Designing a minibinder against a bacterial diguanylate cyclase

The surface that this minibinder covers on a bacterial diguanylate cyclase is made of two helical stretches and nearby loops, where nonpolar side chains lie among polar and charged ones. All structures and outcomes here are computed rather than measured, so real binding may differ.

Target sequence, possibly one domain of the protein: MKVAFTSRGNSLDSEFDQVFGRAMYFIVYDTETNESETLENMAGVESAHGAGISAAKKIVDAKVEALVTGNCGPNAFNVLSGNGIKIYISNSKTVREALEEFKEGKLQTSNSPTKGGHWR

Starting binder, 63 residues: QSILGFWMDFVKSLVEDDPDFSMQDFEDLYELIRKIISKKEYKTFEKEMAKQKEKLKKKLAAQ

Structure prediction before any mutation:
């Protein structure tokens, strides 16, 4: 399965980004091949507003089954969940730590947005 | 509530009530919803999105 992680850098050893819509990168990990790829979210970050829907569209277009992030606003949540993507919450420091927690089944799923839509 | 109905209510609420909803957000939702709905819903979808796009243009111009 493919799982996306919000990241401040372009590798699994990068700092995990707690904020979905403004994360500079998404690390997409394939649990079957153990390979990863990096999606850039620079256009979304450069937008002062409206980043949550744009970021959610990038995740939907990547055809991932799950997203691991720190928090997710209501607009992004509606787009992601409306497209069948499971959202997991992590407070790990690095993407690799969040990946380990995901593989071990330690992460909680989110059934609702964690904050209002202001940070998109 | 139909699939199209849910998504159109979502778009309407963003246009009317979200001060940060941008034209790029609107276009992103247009593409996402179009992929999900059935072909028989396209005519209704295009009409409703055209209305909401004009509302959004007016809202953004007033800012």

At the start, the binder's first helix lies against target Asn75, Asn78, Val79 and Gly82. The following loop reaches target His49 and Arg120, and the second helix runs along target Ile53, Lys57, Val60 and Asp61. Each variant carries substitutions in the binder and is compared with its parent, the best design so far.

1. Problem: What happens when Trp7His, in the first helix, is combined with Asp28Leu, in the second? Solution: Predicted binding is much weaker. Binder Trp7 rests against target Val79 and Gly82, whereas the smaller histidine keeps only Gly82. Leu28 retains the aspartate's contact with target Lys57 and adds Ile53 and Ser54, while binder Asp25 loses target Gly50. The lost tryptophan packing may outweigh the gains, but this variant cannot separate the two substitutions.

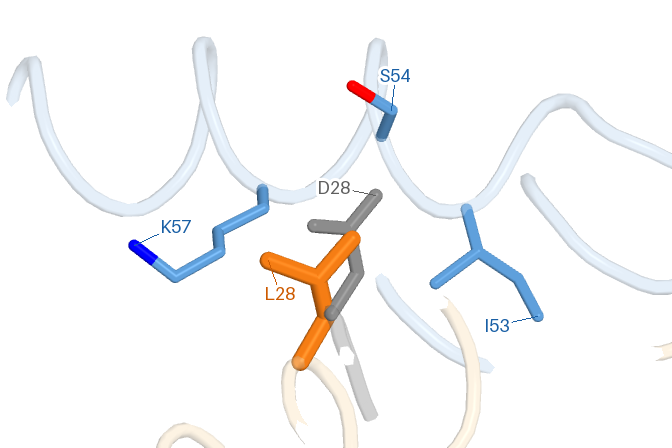
Asp28Leu is shown with the old side chain in gray, the new one in orange, and target Ile53, Ser54 and Lys57 in blue. These views use one predicted model apiece and draw its polar contacts as dashes; the description keeps to bonds found in a majority of the models.

2. Problem: How does Phe21Trp, in the loop after the first helix, affect the design? Solution: The modelled interaction gets weaker. Phenylalanine leans on target Ile53, but tryptophan finds no steady partner, perhaps because its larger ring fits poorly. New hydrogen bonds from binder Asp25 and Asp28 to target Ser54, and a contact between binder Leu32 and target Val79, do not compensate.

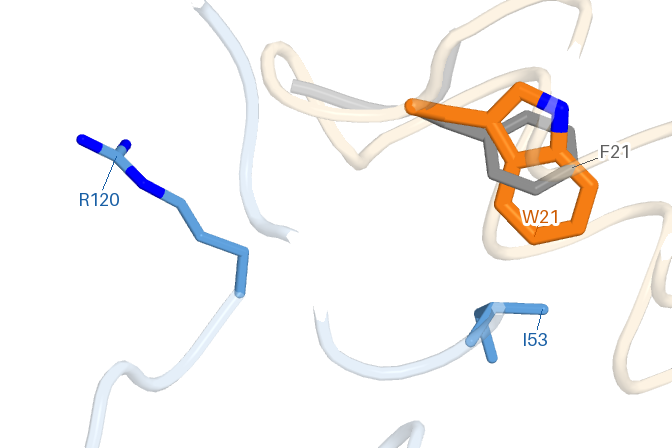
Phe21Trp is shown with target Ile53 and Arg120.

3. Problem: What does Leu32Lys do in the second helix? Solution: Predicted affinity decreases sharply. Leucine sits against target Lys57 and Val60, and with lysine the binder has no reliable placement. A likely reason is that a positive charge now lies beside a nonpolar valine and another lysine.

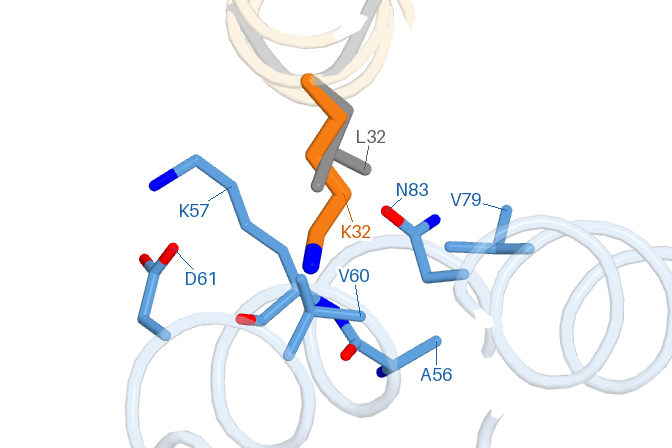
Leu32Lys is laid onto the parent's pose, near target Lys57, Val60, Asp61 and Val79.

4. Problem: What follows from pairing Asp28Glu with Ile36Val, both in the second helix? Solution: This variant is predicted to bind more weakly. The longer glutamate keeps target Lys57 and also reaches Ser54, while valine, like isoleucine, only grazes target Asn83. These contacts do not explain the decline.

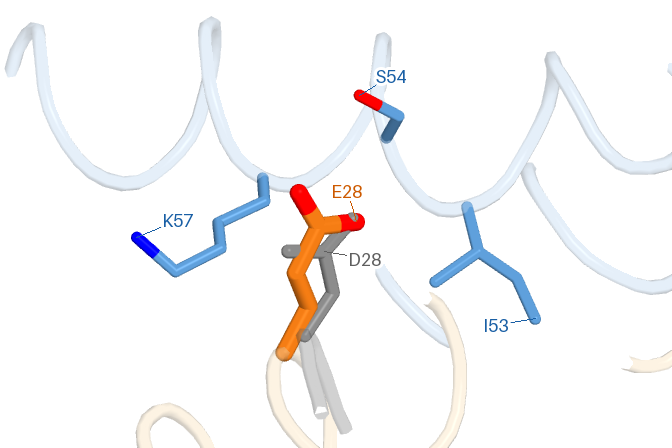
Asp28Glu appears beside target Ile53, Ser54 and Lys57.

5. Problem: How does the design respond to Leu14Gln in the first helix? Solution: The modelled interface deteriorates greatly. Leucine only brushes target Ile53 and Asn75, yet with glutamine the binding arrangement becomes uncertain. Leucine may help pack the binder's own helices, a role that a polar amide would fill poorly.

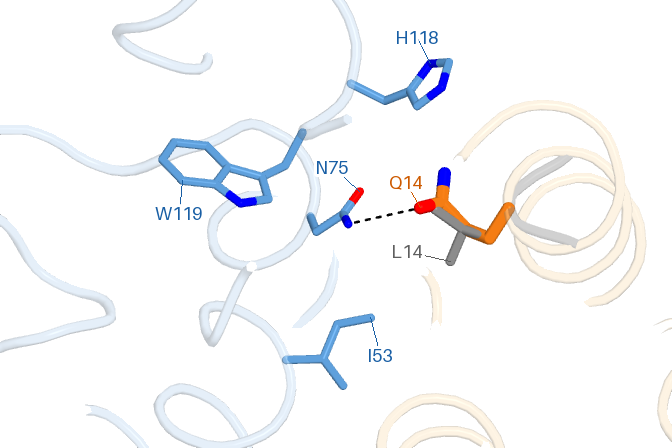
Leu14Gln is shown with target Ile53, Asn75, His118 and Trp119.

6. Problem: What is the effect of Glu31Gln in the second helix? Solution: Predicted binding is about the same, and the parent stays. Glutamate forms a salt bridge with target Lys57; glutamine makes a hydrogen bond instead and still lies against the lysine. The negative charge therefore seems dispensable here.

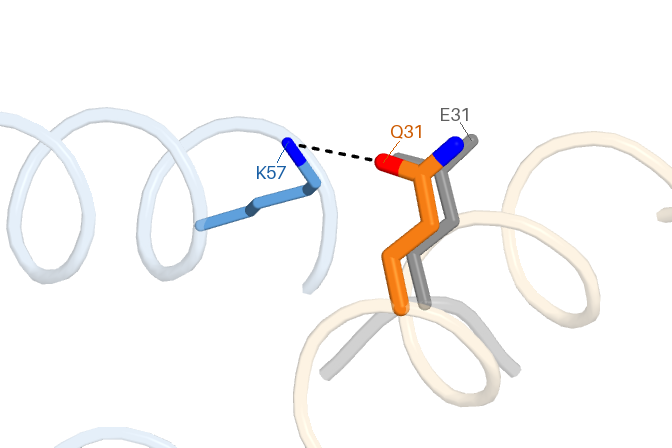
Glu31Gln appears next to target Lys57.

7. Problem: What happens with Phe10Leu in the first helix and Leu32Phe in the second? Solution: Predicted binding is far weaker. In the parent, binder Phe10 covers target Asn75, Asn78 and Val79, and binder Leu32 meets target Lys57 and Val60. The variant cannot be placed with confidence. Both positions remain hydrophobic, which suggests that shape matters at one or both.

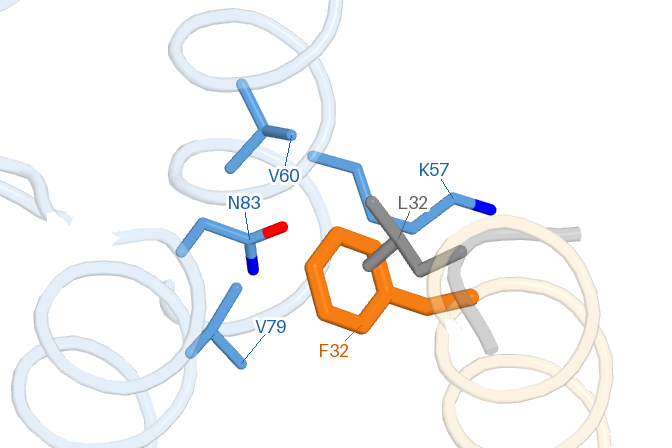
Leu32Phe is shown with target Lys57, Val60, Val79 and Asn83.

8. Problem: What does Leu32Phe do alone? Solution: Predicted affinity decreases greatly. Leucine's packing against target Lys57 and Val60 gives way to an uncertain arrangement, possibly because the rigid ring is too bulky for that space. This substitution could account for the previous result, leaving the effect of Phe10Leu unknown.

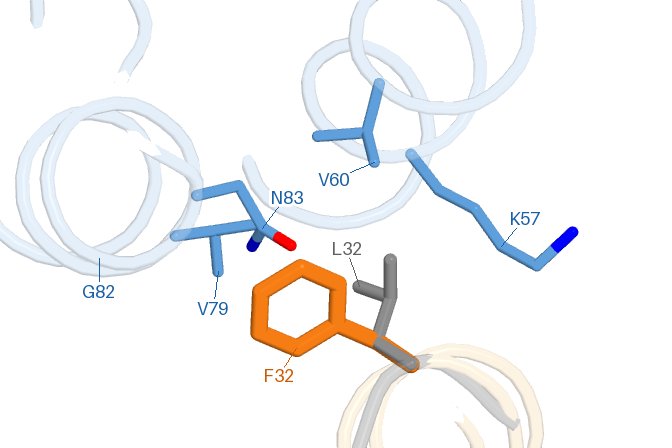
Leu32Phe is laid onto the parent's pose, with target Lys57, Val60, Val79, Gly82 and Asn83.

9. Problem: How do Asp18Tyr in the loop and Leu29Val in the second helix fare together? Solution: The modelled interaction gets much weaker, and no dependable complex emerges. In the parent, Asp18 forms a hydrogen bond with target Asn75 and a salt bridge with target Arg120, while binder Leu29 touches target Ile53. Tyrosine removes the charge and valine shortens the reach, so either could be responsible.

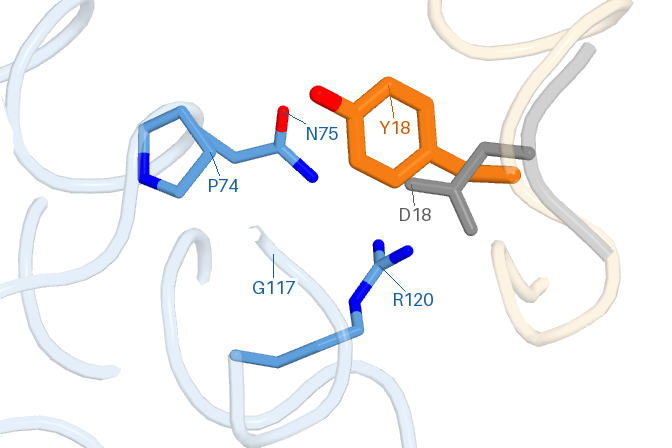
Asp18Tyr is overlaid on the parent's pose, with target Pro74, Asn75, Gly117 and Arg120.

10. Problem: What comes of Phe10Gln in the first helix with Ile36Ser in the second? Solution: The variant is predicted to bind far more weakly. It gives up the ring that covers target Asn75, Asn78 and Val79 and the isoleucine that skims target Asn83, and its position becomes unclear. Loss of nonpolar surface at either site is a plausible cause.

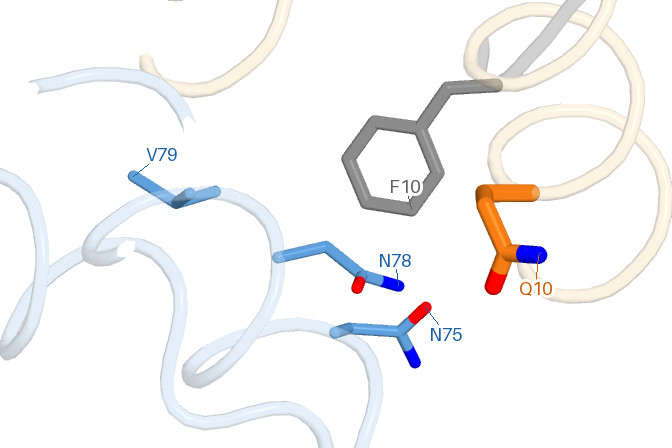
Phe10Gln appears with target Asn75, Asn78 and Val79.

11. Problem: What is the effect of Leu32Ile in the second helix? Solution: Predicted binding is stronger, and this variant becomes the parent. Isoleucine keeps target Lys57 but meets Val79 in place of Val60, while binder Asp25 loses target Gly50. Isoleucine is the same size as leucine and branches closer to the backbone, which may give a better fit without lysine's charge or phenylalanine's bulk.

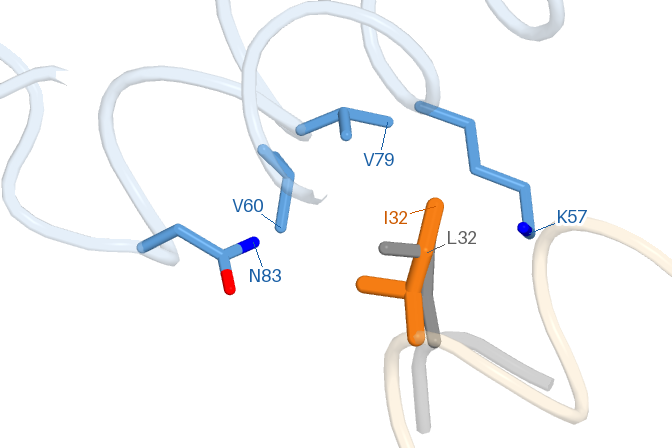
Leu32Ile is shown with target Lys57, Val60, Val79 and Asn83.

12. Problem: How does the new parent respond to Phe10Ala in the first helix and Ile36Asn in the second? Solution: The modelled interface deteriorates severely. In this parent, Phe10 spans target Asn75, Asn78 and Val79, and binder Ile36 rests on target Asn83; the variant has no trustworthy placement. As in variant 10, hydrophobic packing is probably lost, but neither position is tested alone.

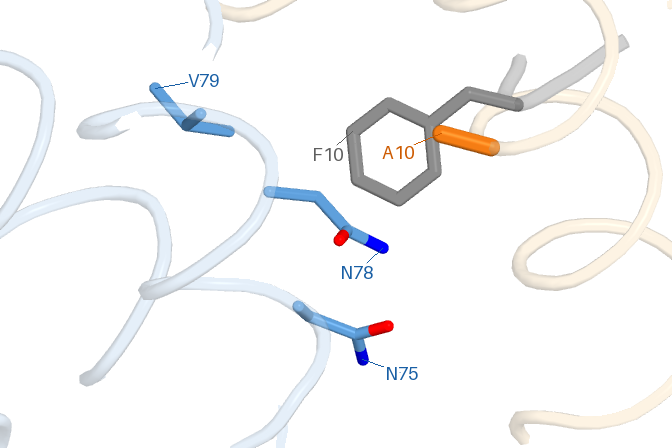
Phe10Ala appears beside target Asn75, Asn78 and Val79.

13. Problem: What does Trp7His do alone in the first helix? Solution: Predicted affinity decreases steeply. Tryptophan covers target Val79 and Gly82, whereas histidine scarcely reaches Gly82, and binder Asp18 loses its salt bridge to target Arg120. Glycine leaves the helix backbone exposed, and a broad indole ring probably covers it better than a small, polar imidazole.

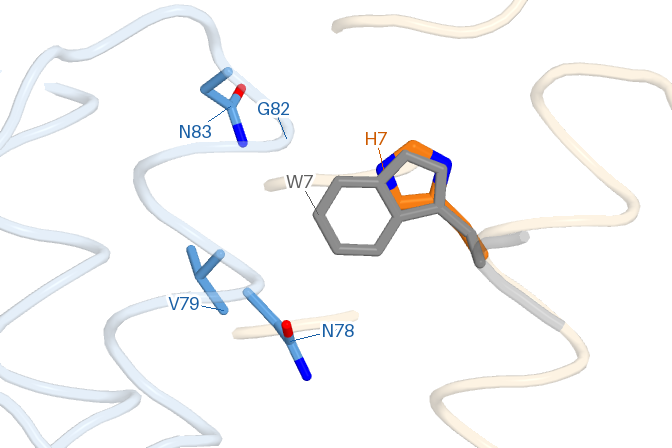
Trp7His is shown with target Asn78, Val79, Gly82 and Asn83.

14. Problem: What happens when Trp7Asn in the first helix accompanies Asp18Trp in the loop? Solution: Predicted binding is much weaker, with no well-defined complex. The binder loses both the ring over target Val79 and Gly82 and the carboxylate that engages target Asn75 and Arg120. Variant 13 suggests that losing Trp7 could suffice, although the added bulk in the loop may contribute.

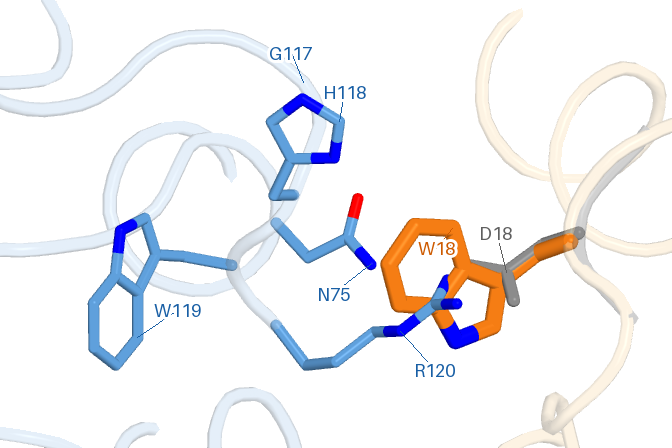
Asp18Trp is laid onto the parent's pose, near target Asn75, His118, Trp119 and Arg120.

15. Problem: How does Glu41Asp, in the third helix, affect the design? Solution: Predicted affinity is essentially unchanged, so the parent is kept. Neither acid makes steady contact with the target. Elsewhere, binder Glu31 gains packing against target Lys57, and binder Asp18 loses its salt bridge to target Arg120, which suggests that this bridge is not essential.

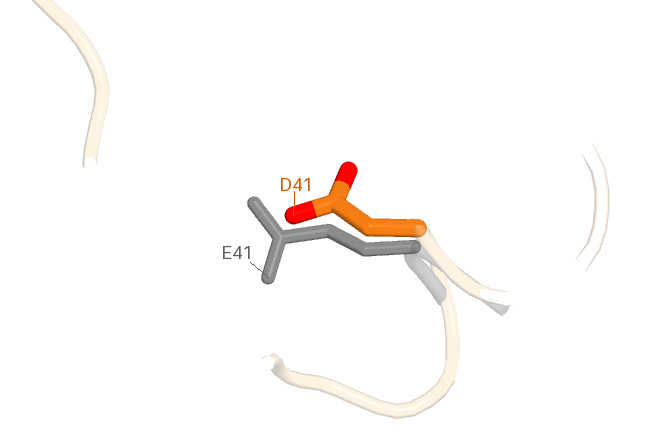
Glu41Asp is shown with no target residue close enough to be drawn.

16. Problem: What follows from Leu14Tyr in the first helix? Solution: The modelled interaction gets far weaker. Leucine has only glancing contact with target Ile53 and Asn75, but tyrosine leaves the binder without a convincing placement. Together with Leu14Gln, this suggests a snug, nonpolar site that accepts extra polarity or bulk poorly.

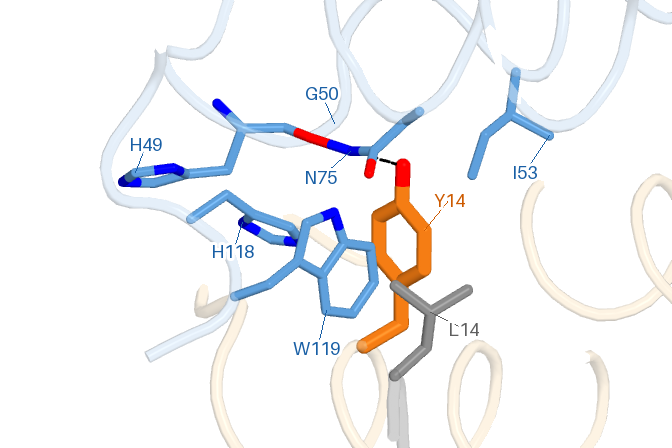
Leu14Tyr appears with target His49, Gly50, Ile53, Asn75, His118 and Trp119.

17. Problem: What comes of Ser22Thr in the loop with Lys43Pro in the third helix? Solution: The variant is predicted to bind more tightly, and both substitutions are kept. Serine has no steady target contact and threonine just brushes target Gly50, while binder position 43 has no steady partner before or after. Binder Phe10 gains target Ile53, binder Asp20 gains target Gly50, binder Phe21 moves from target Ile53 to Ala51, and binder Ile32 loses target Val79. Threonine and proline both restrict the backbone and may shift how the binder sits, but neither can be credited alone.

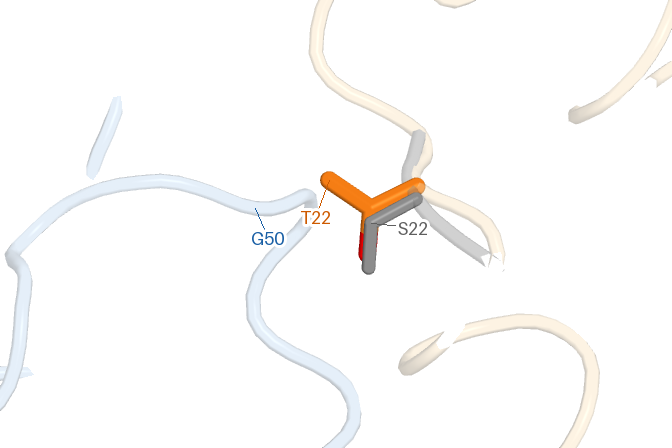
Ser22Thr is shown beside target Gly50.

The best design overall is variant 17, which carries Ser22Thr, Leu32Ile and Lys43Pro. Its predicted binding is much stronger than that of the starting binder, and its interface is modelled with confidence.

Final binder: QSILGFWMDFVKSLVEDDPDFTMQDFEDLYEIIRKIISKKEYPTFEKEMAKQKEKLKKKLAAQ

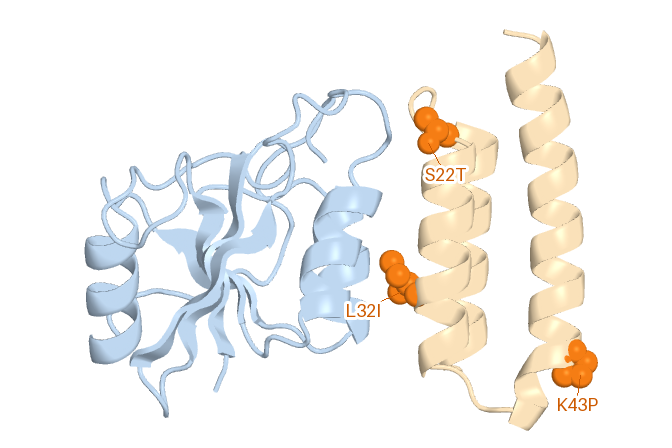
The whole final complex shows the target in pale blue, the binder in pale orange, and the side chains that differ from the start as orange spheres.

On this target, the predictions favor a closely fitted hydrophobic center. In the first helix, that means large aromatic rings: binder Trp7 over target Val79 and Gly82, and binder Phe10 across target Ile53, Asn75, Asn78 and Val79. They also favor medium aliphatic side chains: binder Ile32 against target Lys57, binder Leu29 against target Ile53, and binder Leu14, probably as internal support. The case for Phe10 and Leu29 is less direct, because they change only alongside other positions.

Around this center, the favored design uses short polar side chains, with binder Asp18, Asp25 and Asp28 forming hydrogen bonds to target Asn75, the Ala51 backbone and Ser54, respectively. Salt bridges seem less important, since none of the starting ones persists in the final interface. The predictions favor keeping Thr22 and Pro43 together in the binder, and avoiding a small polar residue at position 7, glutamine or tyrosine at 14, tryptophan at 21, and a positive charge or an aromatic ring at 32.